User: The target is a barstar family protein from Paenibacillus, and the binder is a nanobody.

Target sequence: MTRIHSASNHFVRLDKRGEVYTLDGEYISDFTTFFIALGEAINGPGGYYGFSLDSISDCLCGGFGTVGPFTIHWKNAHYFLERFEEEWDQEERCYGFSPQQYFMDLLTILVSGGVTVNFFSNKIAKQEGDFEMDIN

Starting nanobody, numbered sequentially along the chain: EVQLVESGGGLVQPGGSLTLSCAASGSDEIPFYMAWYRQAPGKKRELVAGIIIVRSTNYADSVKGRFTISRDNAKNSVYLQMNSLRAEDTAVYYCAVILDILGDDQHWGQGTLVTVSS

Folding the sequences together gives this model.
Amino acid sequence: MTRIHSASNHFVRLDKRGEVYTLDGEYISDFTTFFIALGEAINGPGGYYGFSLDSISDCLCGGFGTVGPFTIHWKNAHYFLERFEEEWDQEERCYGFSPQQYFMDLLTILVSGGVTVNFFSNKIAKQEGDFEMDIN
Amino acid sequence: EVQLVESGGGLVQPGGSLTLSCAASGSDEIPFYMAWYRQAPGKKRELVAGIIIVRSTNYADSVKGRFTISRDNAKNSVYLQMNSLRAEDTAVYYCAVILDILGDDQHWGQGTLVTVSS
């Protein structure tokens, strides 16, 4: 027990550092699903690590399970990258943003907090077109 | 290790069109920044067009309105549509990528020759 039992004790838990969190981007198509996936990668099923630019900024200050430096490995990120504009969240937390500005601001907050974000596609997996070649 | 494979270069008449393609292979990492540069004989290598991961683009003034850059993040590929080609566009065209947001991890292709000639 890191502090006396109070509601604020969650903000003084020992935070991990130097972690690598893998996101399965197949299930990430907008910012809401991004925050859900991130929270679960960091803090387990139902876990929380922000849901807005302000709240993730607060999480990066500590008390929510991890602090920078850490790495996000975003697998299958092309699902999000090709769709986030069309599935733009119009909730109040996103009011006044374009989807592109919101994403770039999110990345800026993460990088400023010591977070590395790497985006990956699934292009190495065998595809239907791979059977066209007549080699043997 | 990331390898960049350019294609689509060749000989074309003034006013013609070409599409350059570049695929990043050897890694499934989606580059944060992808670009086309060119180098004419006796000249410095210059940026032609660039595109970041959210598909925001920038162009050299000399190609605005004639060239269009695009990317396909599922295939880790970048394209340059070149229209209304001029003799001044003759150069070796290089694909370039920066993998990371901070700009530290940079890779270049071998180049493809575009010749615009009557």

Advisor: Every structure and effect on binding described here comes from computation, not experiment.

User: Step 1 is F32Y, in the binder's CDR1, where F32 rests against target M104. What happens?

Advisor: It ranks worse than the start, which remains the parent. The tyrosine variant cannot be placed reliably on the target, so no specific contact explains the loss.

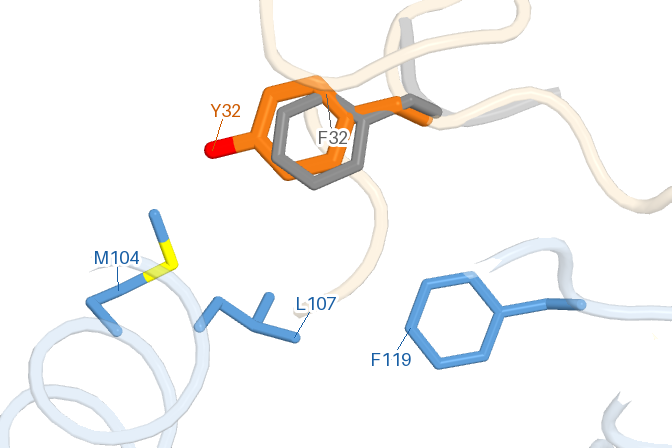
F32Y near target M104, L107 and F119, with the old side chain gray, the new one orange and target residues blue. Only one of the repeated predictions is pictured each time, with dashes for its possible hydrogen bonds; the text goes by what most predictions agree on, which may be fewer bonds.

User: Step 2 is E29M/V54I. E29 in CDR1 hydrogen-bonds to target N118 and touches F120, while V54 in CDR2 meets target F84, F103 and M104.

Advisor: Predicted affinity increases greatly, and this becomes the parent. M29 lies against target N118 and F120 without the hydrogen bond, and I54 adds target Q100 to the valine's contacts. The binder shifts, bringing I53 onto target F103 and I101 onto target V117. The larger isoleucine may fill the hydrophobic patch better, though neither mutation is tested alone.

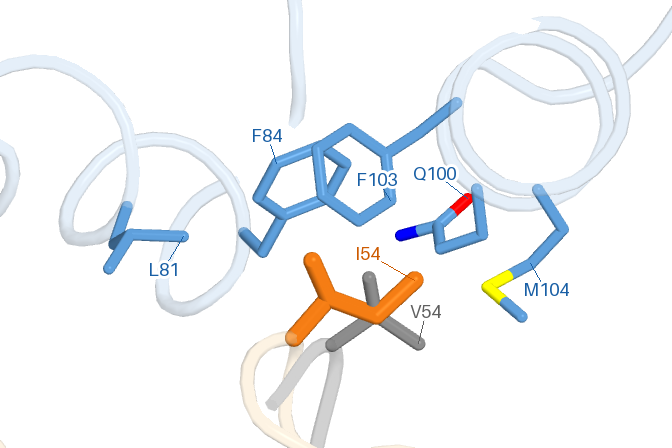
V54I among target L81, F84, Q100, F103 and M104.

User: What about step 3, D28N/I53F? D28 in CDR1 touches target F120, and I53 in CDR2 sits against target L81, F103 and F119.

Advisor: The pair ranks worse and is dropped. N28 hydrogen-bonds to the backbone of target S121, and F53 reaches target L107. However, binder F32 loses L107 and binder I101 loses target V117, so the bulky ring may be displacing its neighbors.

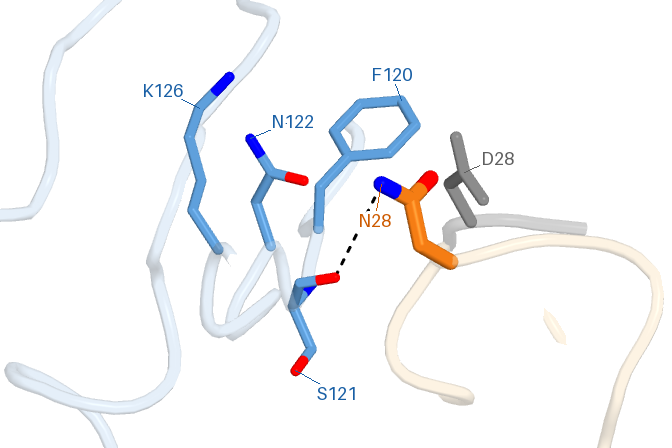
D28N beside target F120, S121, N122 and K126.

User: Step 4 is M29S, replacing the methionine that lies along target N118 and F120.

Advisor: Predicted affinity decreases sharply, so M29 stays. Serine only grazes target F119 and F120, and is probably too short to cover this part of the strand.

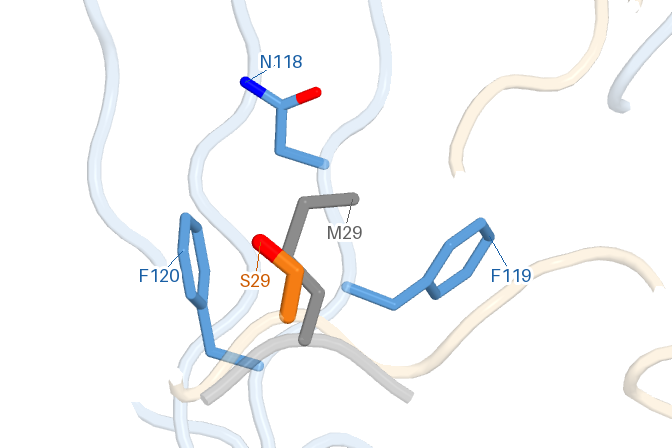
M29S with target N118, F119 and F120.

User: Step 5 is I30L, in CDR1. I30 makes a backbone hydrogen bond with target F119 and contacts F119, F120 and S121. How does its isomer fare?

Advisor: Leucine ranks worse, and the parent keeps I30. The hydrogen bond and contact partners are unchanged, so they do not explain the result. Isoleucine's beta-branching may better suit an extended backbone paired with a target strand.

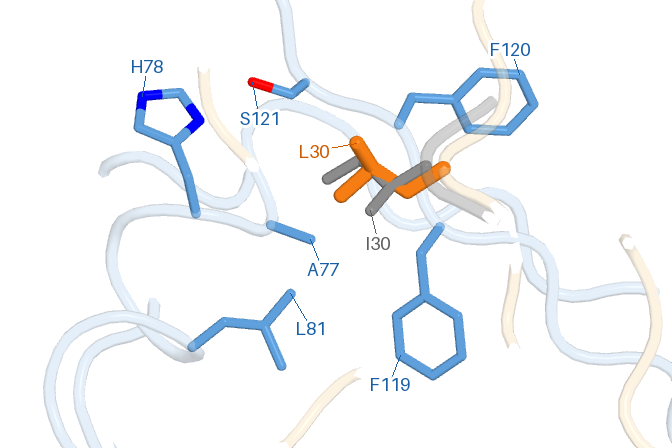
I30L near target A77, H78, L81, F119, F120 and S121.

User: In step 6, D28I/F32S, the aspartate starts out touching target F120, and the phenylalanine target M104 and L107.

Advisor: This ranks far worse and is discarded. The binder repositions, with I28 touching target F120, F131 and M133, while S32 has no lasting contact. Removing an aromatic ring from the hydrophobic helix face is a plausible cost, but the two effects cannot be separated.

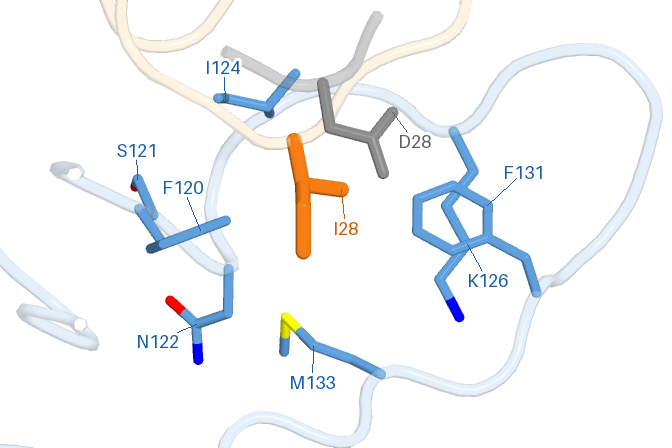
D28I with target residues including F120, S121, F131 and M133.

User: Step 7 is I101T, in CDR3. I101 contacts target V111, T116 and V117. What is the effect?

Advisor: Predicted affinity increases, and I101T joins the parent. T101 touches target L107 and V117, and hydrogen-bonds to the V117 backbone through both its own backbone and its side chain. Binder D100 and L102 also settle against target T116. The small, hydroxyl-bearing residue seems to let CDR3 pair with the strand's edge.

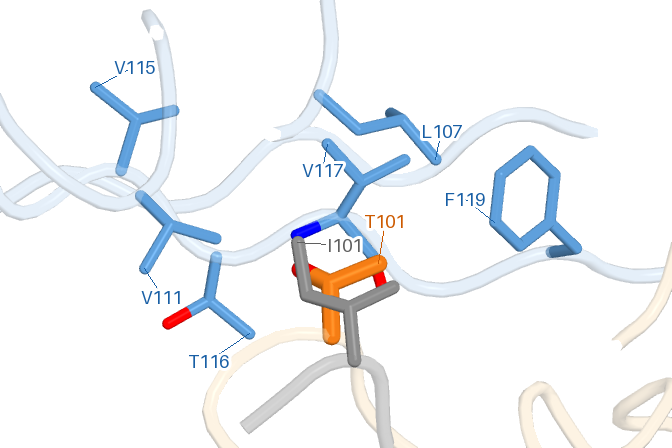
I101T among target L107, V111, V115, T116, V117 and F119.

User: Step 8 is D28M/I53Y. D28 now touches target F120 and shares a backbone hydrogen bond with S121. I53 still meets target L81, F103 and F119.

Advisor: The combination ranks far worse, leaving the parent in place. M28 keeps the backbone bond and moves onto target N122 and A125, and Y53 keeps the isoleucine's partners. Binder F32 and T101 both lose target L107, and T101 loses its backbone pairing with target V117. As in step 3, a ring at 53 may disturb nearby loops, although position 28 changes both times.

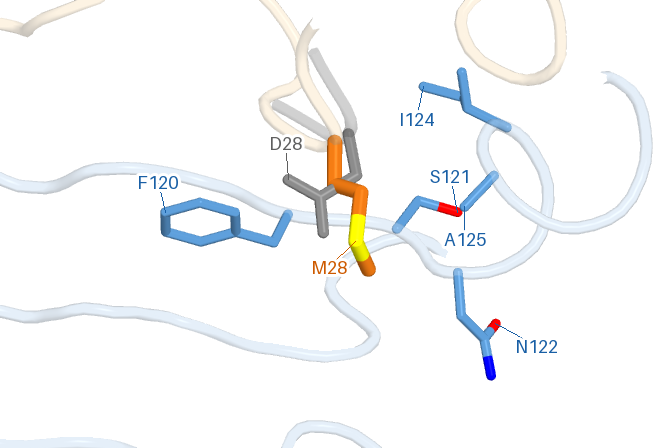
D28M beside target F120, S121, N122, I124 and A125.

User: How about step 9, R55G? R55 in CDR2 lies against target E85 and forms a salt bridge with it.

Advisor: Predicted affinity is essentially unchanged, and the parent keeps R55. Glycine makes no persistent contact, so the salt bridge apparently adds little, perhaps because water competes for both charges.

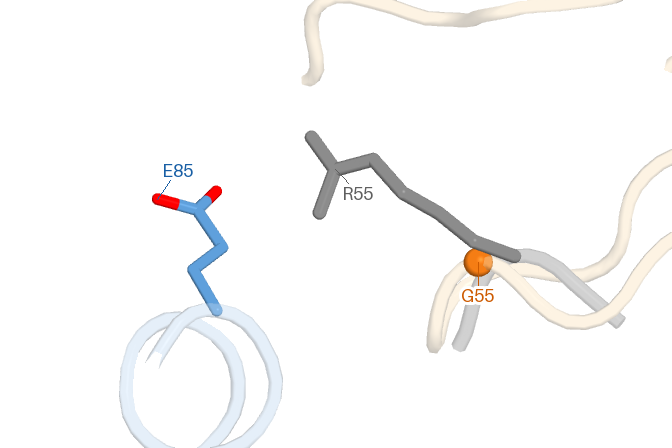
R55G opposite target E85.

User: Step 10 is M29F/D100N. M29 covers target N118 and F120, and D100 in CDR3 touches target T116.

Advisor: It ranks about level with the parent and is not kept. Both new residues retain those partners, though binder L102 loses target V111. A ring may cover the strand much as methionine does, and the charge at 100 appears dispensable, unless opposing effects cancel.

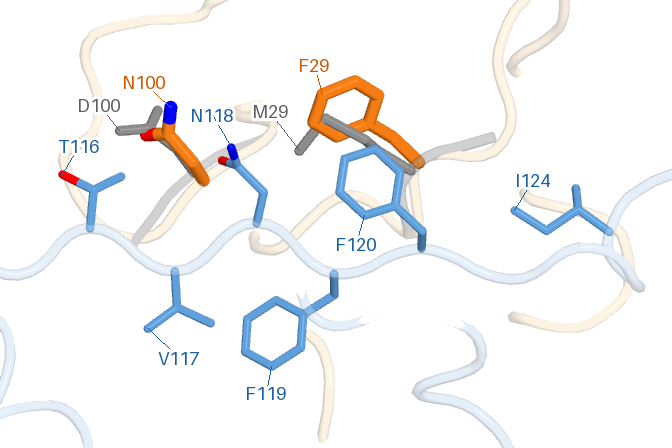
M29F/D100N along target T116, V117, N118, F119, F120 and I124.

User: And step 11, L102R? This CDR3 leucine contacts target V111 and T116.

Advisor: The ranking hardly moves, so L102 stays. Arginine keeps both contacts, adds target V115 and hydrogen-bonds to the V111 backbone. The cost of confining a flexible, charged side chain may offset those gains.

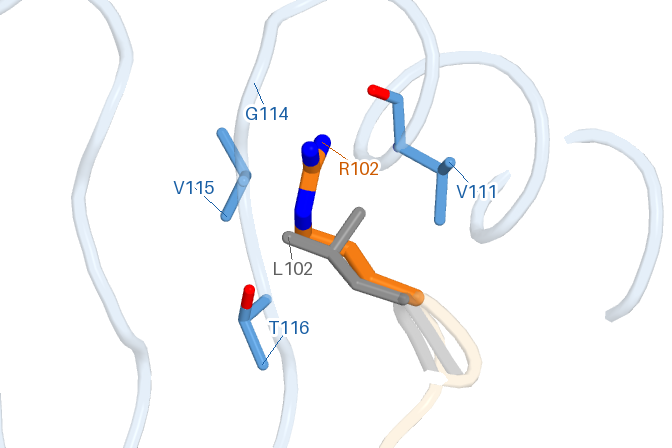
L102R near target V111, G114, V115 and T116.

User: Step 12 is D28V/R55K. D28 has its contact with target F120 and backbone bond with S121, and R55 its salt bridge to target E85.

Advisor: Predicted affinity holds roughly steady, and the parent is retained. V28 touches F120 without the backbone bond, while K55 preserves the salt bridge. Both positions seem fairly tolerant.

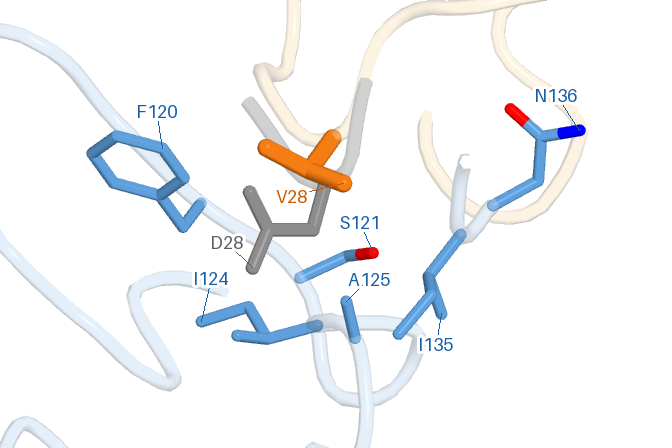
D28V with target F120, S121, I124, A125, I135 and N136.

User: Step 13 is T101M. T101 touches target L107 and V117 and hydrogen-bonds to the V117 backbone. What follows?

Advisor: There is a large decrease in predicted affinity, so T101 stays. Methionine contacts target L107 and V111, but the bonds to V117 vanish. The binder shifts, taking I53 off target F103 and D100 off target T116. A longer side chain with no hydroxyl probably keeps CDR3 from pairing with the strand.

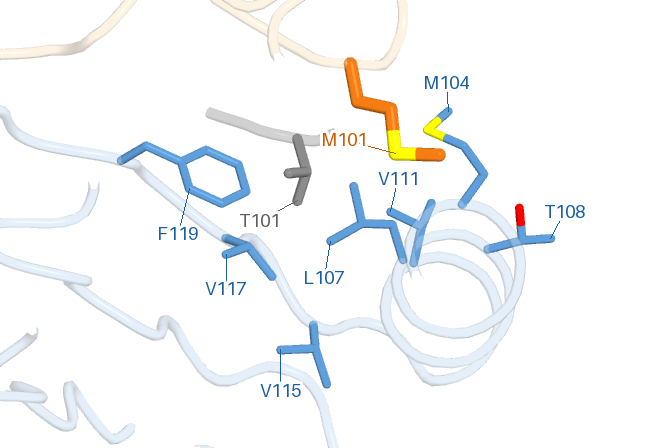
T101M among target M104, L107, T108, V111, V115, V117 and F119.

User: Step 14 is I52T/T101I. I52 in CDR2 touches target M104, and T101 has the same ties to target L107 and V117.

Advisor: This variant ranks far worse and is set aside. The binder moves, T52 has no stable contact, and I101 meets target L107 and V111 without bonding to V117. Binder D100 and L102 both leave target T116. Step 7 suggests that losing T101 accounts for some of the drop, while the share due to I52T is unknown.

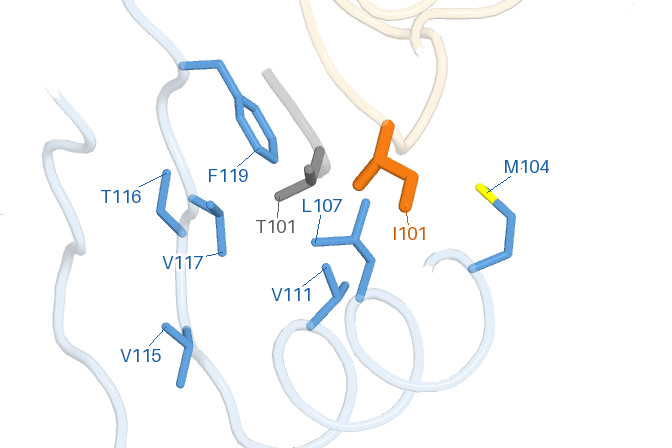
T101I among target M104, L107, V111, V115, T116, V117 and F119.

User: Step 15 is M29E/R55K. M29 rests on target N118 and F120, and R55 pairs with target E85. How does it compare?

Advisor: It ranks better and becomes the parent. E29, the starting residue, keeps both contacts and restores the hydrogen bond to target N118. K55 holds the salt bridge, binder T101 gains target F119, and binder D28 loses target F120. Glutamate may help by combining reach with a polar tip. The flat result with R55K in step 12 points that way, but neither mutation is isolated.

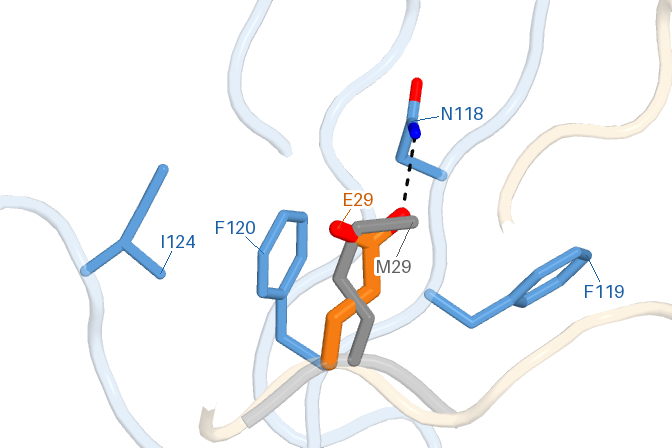
M29E beside target N118, F119, F120 and I124.

User: Which design is best overall?

Advisor: The step 15 design, which ranks far better than the start and has a confidently predicted interface. With position 29 back to glutamate, its net mutations are V54I/R55K/I101T.

Final sequence: EVQLVESGGGLVQPGGSLTLSCAASGSDEIPFYMAWYRQAPGKKRELVAGIIIIKSTNYADSVKGRFTISRDNAKNSVYLQMNSLRAEDTAVYYCAVILDTLGDDQHWGQGTLVTVSS

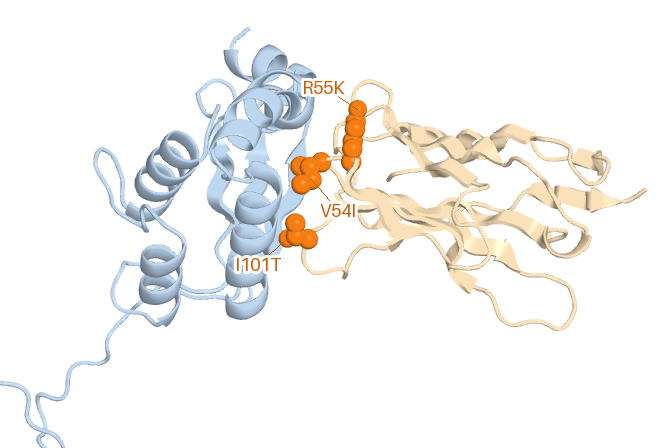
The final complex, with the target pale blue, the binder pale orange and the V54I/R55K/I101T side chains as orange spheres.

User: What does this target want from a binder?

Advisor: The predictions favor backbone pairing along the target's strand, with binder I30 bonding to F119 and binder T101 to V117. Isoleucine outranks leucine at 30, and threonine outranks isoleucine and methionine at 101. Position 29 needs enough length to cover target N118 and F120, and glutamate also offers a hydrogen bond.

Beside the strand, the favored design covers the hydrophobic helix surface of target L81, F84, F103, M104 and L107 with binder F32, I52, I53 and I54. Binder positions 28, 55, 100 and 102 appear more forgiving.

The predictions argue against serine at 29, tyrosine at 32 and larger nonpolar residues at 101. Less certainly, since the evidence comes from paired mutations, they also disfavor serine at 32, threonine at 52 and aromatic rings at 53.